Tuning a minibinder against ribonuclease VapC

The starting design is an 85-residue helical minibinder that rests mainly on its third helix. Its target is the ribonuclease VapC from the Rhizobium/Agrobacterium group.

Target sequence: MVKVLFDTNIVIDVLKGVPPASDVLSSYPQRAVSIITWMEVMVGTPGALTDATRDFLRGFQLIGLDENVAEQAVILRQLHRLKLPDAVIWATAKVHGLSLLTRDTKGFPRQHPEIIVPYEV

Starting design: HPLTLNEQFLILAERIEEAEKRGDEKLLAETIKKAADVLLKMKKFNGLYLIFLRYLFRKHSDNEEIRKIGEEFERKFKEIIRRNQ

Computed backbone of the complex, before any changes:
């Protein structure tokens, strides 16, 4: 059963070959990404590498933006003054009962138990 | 200025895509071999390029020449990782 949602910065670290990110990926073989993360990764991918990157992302469960996630994202945006993409990602984790793996300590307050910073760079 | 290894790899990646579209199996194998050799020269590991090559090795596993290129690449890559431990 999927228990973790990878934030965009963790996925990008994996794609760049950052060793602690690769270790985290191996530790969570059942893992998810928000549709926002999927889009952010694909936007940044060189054209010739698009199919390979899409294939890599098939290793994550893709979680869409439905009404429940959208409503929670609005609340989180208002309470924490997050950029909307970050609010959607956090809301996706909250609605689906997932831990959010992220390096972004400035946007995601660590006192919330679902927020996990698995390594520091 | 000469091309960096990163620039060389991305140029080869574009040529691989073109060879695939044309169905030119010999050019495809040759260009994949060159891209693999470029990655092996890189001192700093690039995870996306590795993912791309491994994707190509799986995609073209029916081509014996490409399969052999992939097997030799993985052998050399393992040796490089072992030596750097």
């Amino acid at each position: 059963m999927v228990k973790v949602l990878f934030d965009t910065n963790i996925v990008i670290d994996v794609l760049k070959g950052v060793p602690p990110a690769s270790d985290v990926l191996s530790s969570y073989p059942q893992r998810a990404v928000s549709i926002i993360t999927w889009m952010e990764v694909m936007v940044g991918t060189p054209g010739a590498l698009t199919d390979a990157t899409r294939d890599f992302l098939r290793g994550f469960q893709l979680i869409g933006l439905d009404e429940n996630v959208a409503e929670q994202a609005v609340i989180l945006r208002q309470l924490h003054r997050l950029k909307l993409p970050d609010a959607v990602i956090w809301a996706t984790a909250k609605v689906h009962g997932l831990s959010l793996l992220t390096r972004d300590t400035k946007g995601f307050p660590r006192q919330h138990p679902e927020i996990i910073v698995p390594y520091e760079v | 200025h000469p091309l960096t290894l990163n620039e060389q790899f991305l140029i080869l990646a574009e040529r691989i895509e073109e060879a695939e579209k044309r169905g030119d199996e010999k050019l495809l194998a040759e260009t994949i071999k060159k891209a693999a050799d470029v990655l092996l020269k890189m001192k700093k590991f690039n995870g996306l390029y590795l993912i791309f090559l491994r994707y190509l090795f799986r995609k073209h596993s029916d081509n014996e020449e490409i399969r052999k290129i992939g097997e030799e690449f993985e052998r050399k890559f393992k040796e490089i990782i072992r030596r750097n431990q």

The binder's L10, L48, Y49 and F52 gather around target L49, and its L48 also makes a backbone hydrogen bond with target L15. Further along, binder I51 meets target F56, binder Y55 lies across target D51, A52 and D55, and binder R58 forms a salt bridge with that same D55.

All structures and outcomes here are computed predictions, untested in the lab. Each candidate makes swaps in the working design, the best binder so far.

1. Swapping F to H at position 52 and S to P at position 61 ranks far worse. No reliable bound structure emerges. Binder F52 lay against target L49 and A52, a nonpolar patch that may suit histidine poorly, though the loop proline could also contribute.

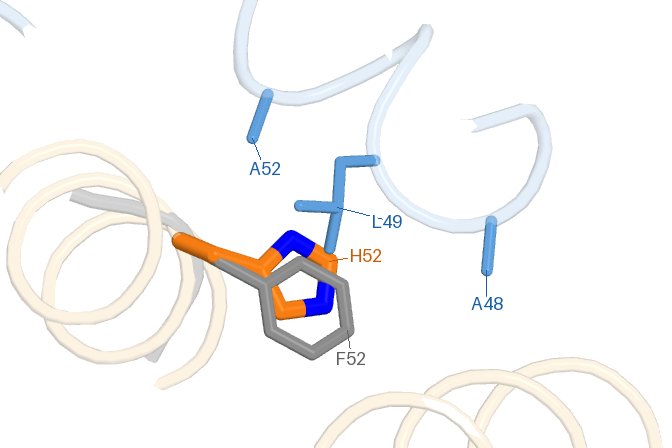
F to H at position 52 near target A48, L49 and A52, with the old side chain gray, the new one orange and target residues blue. Throughout, dashed lines are the polar contacts of just the one model drawn; the description keeps to bonds found in a majority of the models.

2. With G to E at position 47 and L to F at position 48, the candidate ranks far worse. It cannot be placed with confidence. Both original residues sit beside target L15, so larger side chains may crowd the backbone hydrogen bond there.

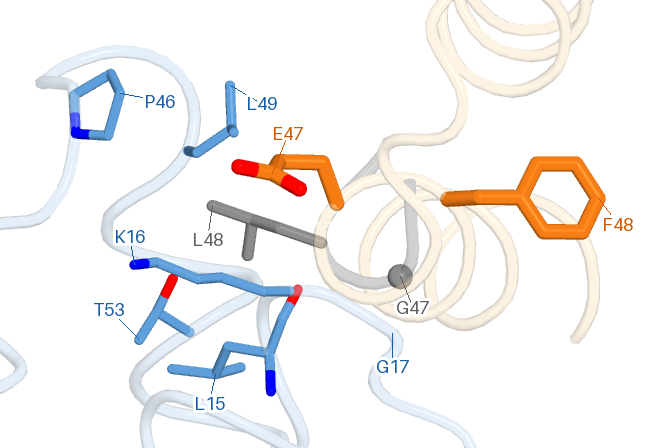
L to F at position 48 and G to E at position 47, overlaid on the earlier pose near target L15, K16, G17 and L49.

3. Changing F to L at position 45 and R to K at position 58 ranks better, giving a new working design. Leucine only grazes target K16 and G17, whereas phenylalanine rested against the glycine. Lysine keeps the positive charge and the salt bridge to target D55. These contacts do not explain the gain.

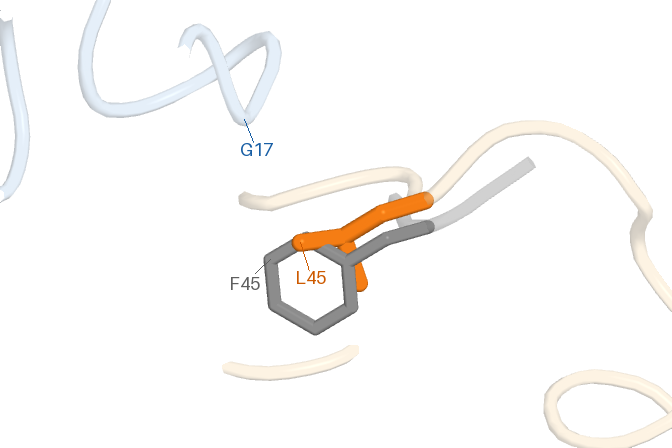
F to L at position 45 beside target G17.

4. Next come G to Q at position 47 and F to H at position 52, which rank far worse. No convincing complex is predicted. In the working design, G47 hydrogen-bonds backbone to backbone with target L15, an approach that may leave no room for glutamine. Histidine again puts a polar ring in a greasy spot.

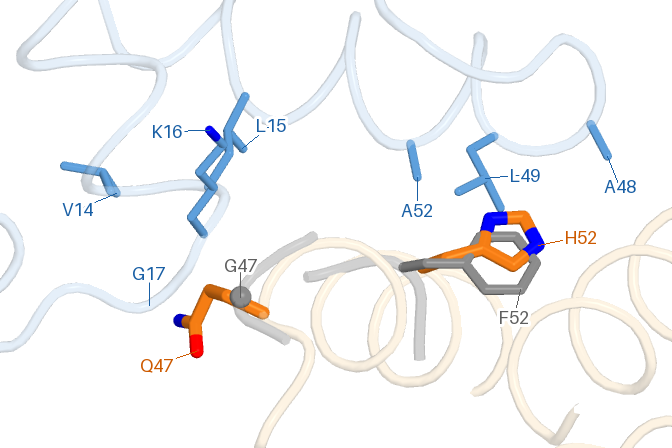
G to Q at position 47 and F to H at position 52, with target L15, G17, L49 and A52.

5. The candidate carrying L to Y at position 48 and Y to I at position 55 ranks far worse. Its placement is uncertain. Tyrosine may be too bulky where leucine met target L49, and isoleucine lacks the broad ring that covered target D51, A52 and D55.

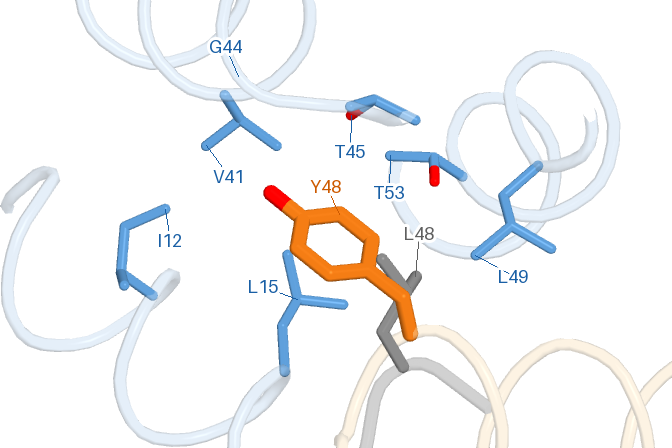
L to Y at position 48 among target L15, T45, L49 and T53.

6. Together, E to M at position 14, E to K at position 17 and L to H at position 45 rank far worse. Binder positions 14 and 45 remain marginal, while K17 gains packing against target A48 and a salt bridge to target D51. However, binder L10 loses target L49, and that hydrophobic contact may matter more than the added charge pair.

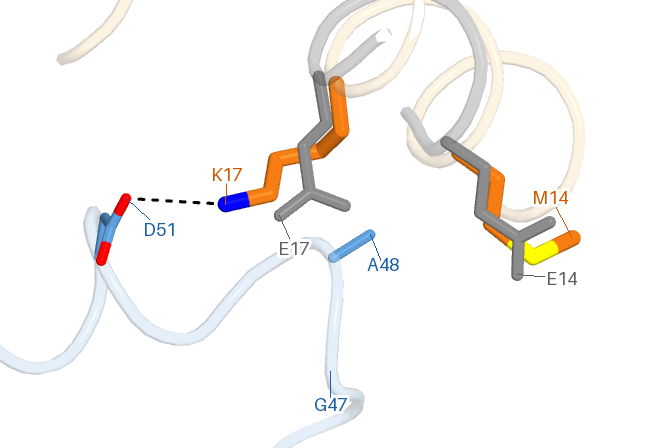
E to K at position 17 and E to M at position 14, with target G47, A48 and D51.

7. Swapping A to L at position 13, E to D at position 14 and G to W at position 47 ranks far worse. No dependable pose results. Binder A13 and E14 only brushed the target, so the likelier problem is tryptophan where glycine nestled against target L15.

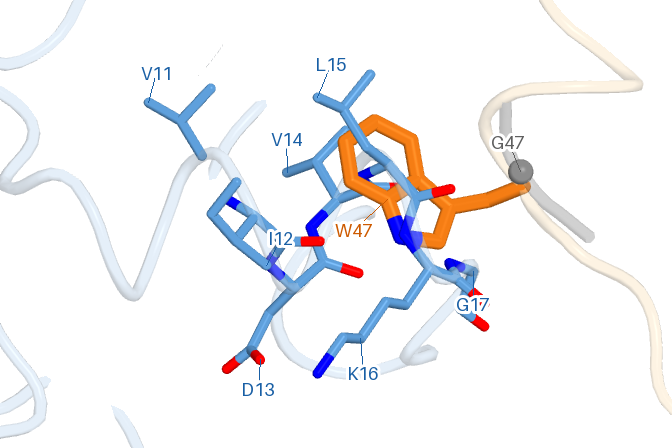
G to W at position 47, overlaid on the earlier pose near target V14, L15, K16 and G17.

8. With L to F at position 10, E to W at position 14 and F to I at position 52, the design ranks far worse. The bound arrangement is unresolved. Binder L10 and F52 both pressed on target L49, so shape may matter there as well as greasiness, although the large tryptophan near target A48 could also interfere.

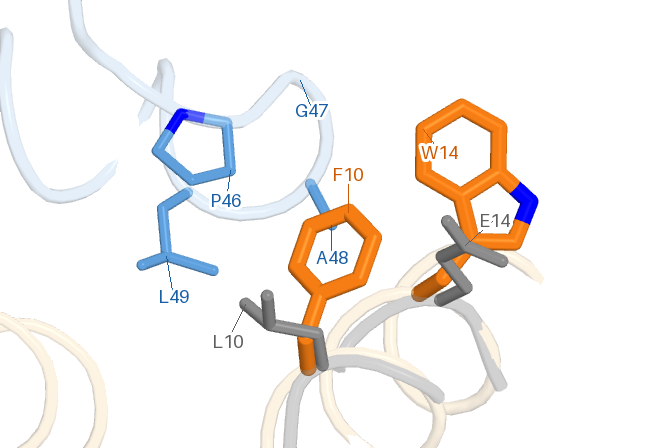
L to F at position 10 and E to W at position 14, overlaid on the earlier pose near target P46, A48 and L49.

9. Combining G to I at position 47, L to M at position 48 and I to M at position 51 ranks far worse. The prediction settles on no trustworthy complex. Flexible methionines replace the residues touching target L49 and F56, but losing the binder's glycine is again a plausible cause.

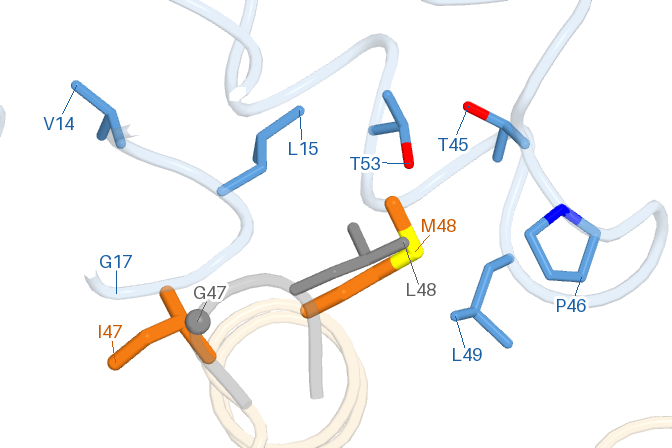
L to M at position 48 and G to I at position 47, with target L15, G17, L49 and T53.

10. A candidate with L to S at position 48, F to E at position 52 and K to Y at position 58 ranks far worse. It has no clear docking position. The swaps remove nonpolar cover from target L49 and the charge that paired with target D55, and either loss could be costly.

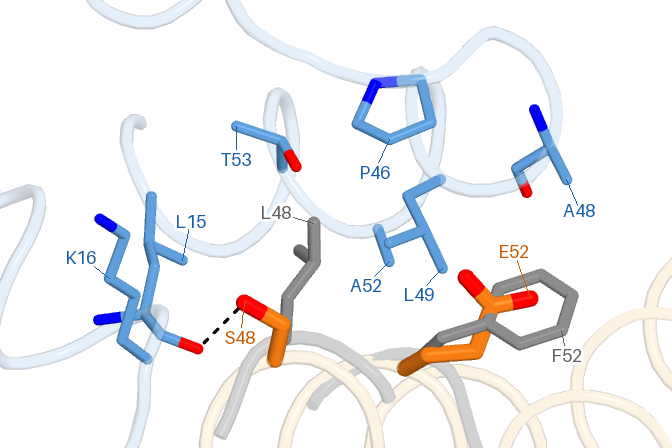
L to S at position 48 and F to E at position 52, with target L15, L49 and A52.

11. Swapping N to S at position 46 and K to E at position 78 ranks better, and both carry forward. Serine, like asparagine, only skims target L15 and K16, and binder position 78 has no lasting contact either way. The benefit may be indirect, perhaps through loop shape or overall charge.

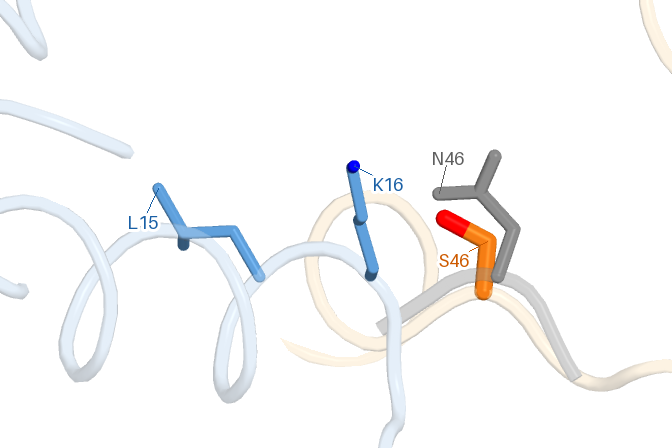
N to S at position 46 beside target L15 and K16.

12. With L to Q at position 48, S to P at position 61 and R to K at position 83, the candidate ranks better and becomes the working design. Glutamine keeps leucine's backbone bond and its packing against target L15 and L49, and adds hydrogen bonds to target T45 and T53. An amide suits threonine hydroxyls, making this the likeliest source of the gain, though the other swaps, both off the interface, may contribute.

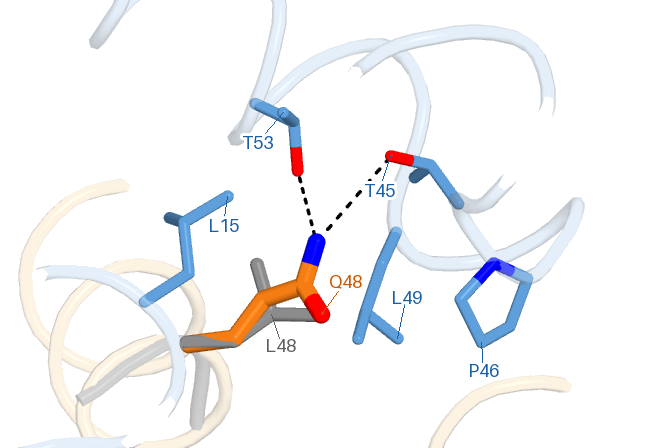
L to Q at position 48 among target L15, T45, L49 and T53.

13. Changing L to V at position 10 and Y to W at position 55 ranks worse. The shorter valine no longer reaches target P46 and L49. Tryptophan covers the same residues as tyrosine, but binder K58 loses its salt bridge to target D55. Either loss could explain the drop.

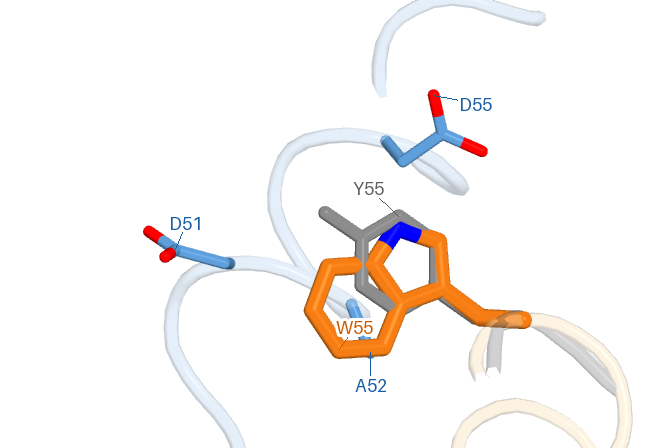
Y to W at position 55 against target D51, A52 and D55.

14. The combination of K to E at position 44, Q to L at position 48 and Y to W at position 55 ranks worse. Leucine gives up the hydrogen bonds to target T45 and T53, which fits the idea that they help. Still, binder position 44 also loses its light touch on target K16, and tryptophan may carry a cost despite keeping tyrosine's contacts.

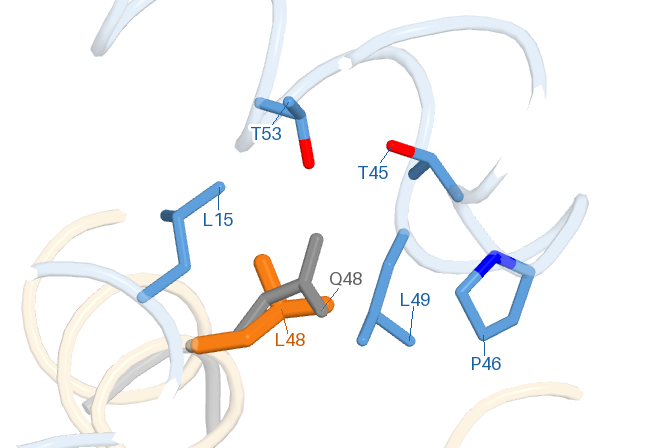
Q to L at position 48 among target L15, T45, L49 and T53.

15. Pairing Q to T at position 48 with K to R at position 58 ranks far worse. Arginine preserves the bridge to target D55, so suspicion falls on threonine. It adds a hydrogen bond to the backbone of target L15 but stops packing against that residue, and seems too short to reach target T45 and T53.

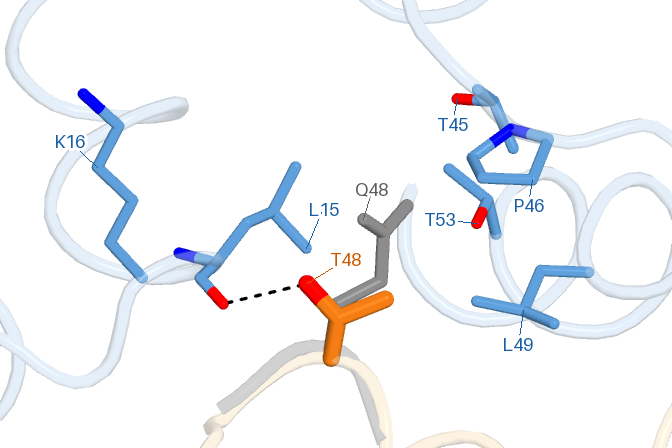
Q to T at position 48 among target L15, T45, L49 and T53.

16. Swapping K to R at position 44 and G to P at position 47 ranks far worse. Arginine loses a faint contact with target K16. Proline sits against target L15, K16 and G17, but glycine's backbone hydrogen bond is gone. Proline has no backbone NH to donate, which probably explains much of the fall.

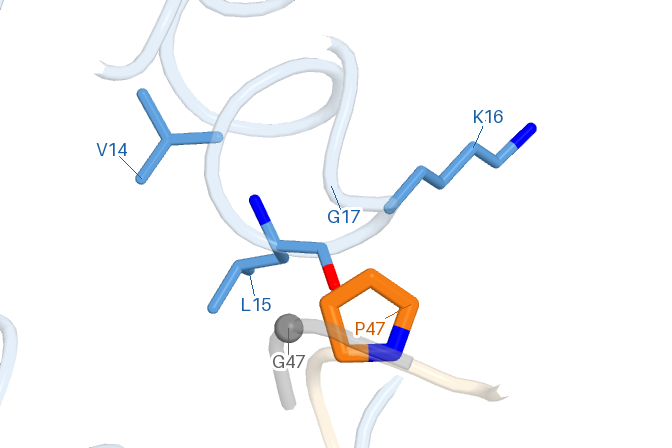
G to P at position 47 beside target V14, L15, K16 and G17.

The best design is candidate 12, which ranks far better than the start and has a confidently predicted interface. Its accumulated swaps give it L45, S46, Q48, K58, P61, E78 and K83.

Final design: HPLTLNEQFLILAERIEEAEKRGDEKLLAETIKKAADVLLKMKKLSGQYLIFLRYLFKKHPDNEEIRKIGEEFERKFEEIIRKNQ

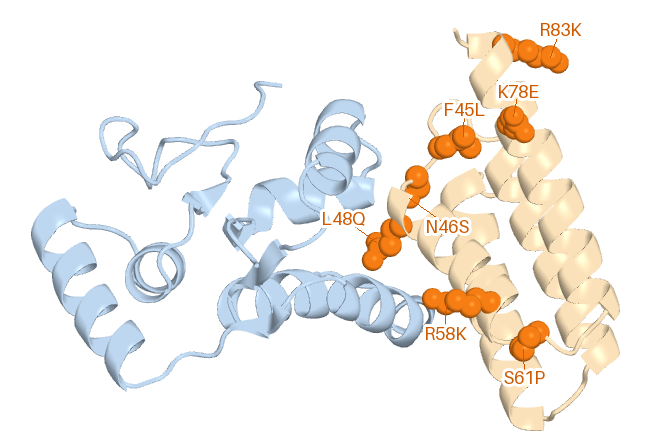
The final complex, with the target pale blue, the binder pale orange and side chains that differ from the start as orange spheres.

The predictions favor a binder whose backbone hydrogen-bonds to target L15, with glycine at position 47 and glutamine at 48, whose side chain also reaches target T45 and T53. They favor hydrophobic cover for target L49 from binder L10, Y49 and F52, a nonpolar I51 against target F56, tyrosine at 55, and a positive charge at 58 facing target D55.

They disfavor replacing binder G47, putting aromatic or short polar residues at 48, trading away F52 or Y55, and pulling L10 off the target. Because every candidate combines swaps, each of these preferences remains an inference.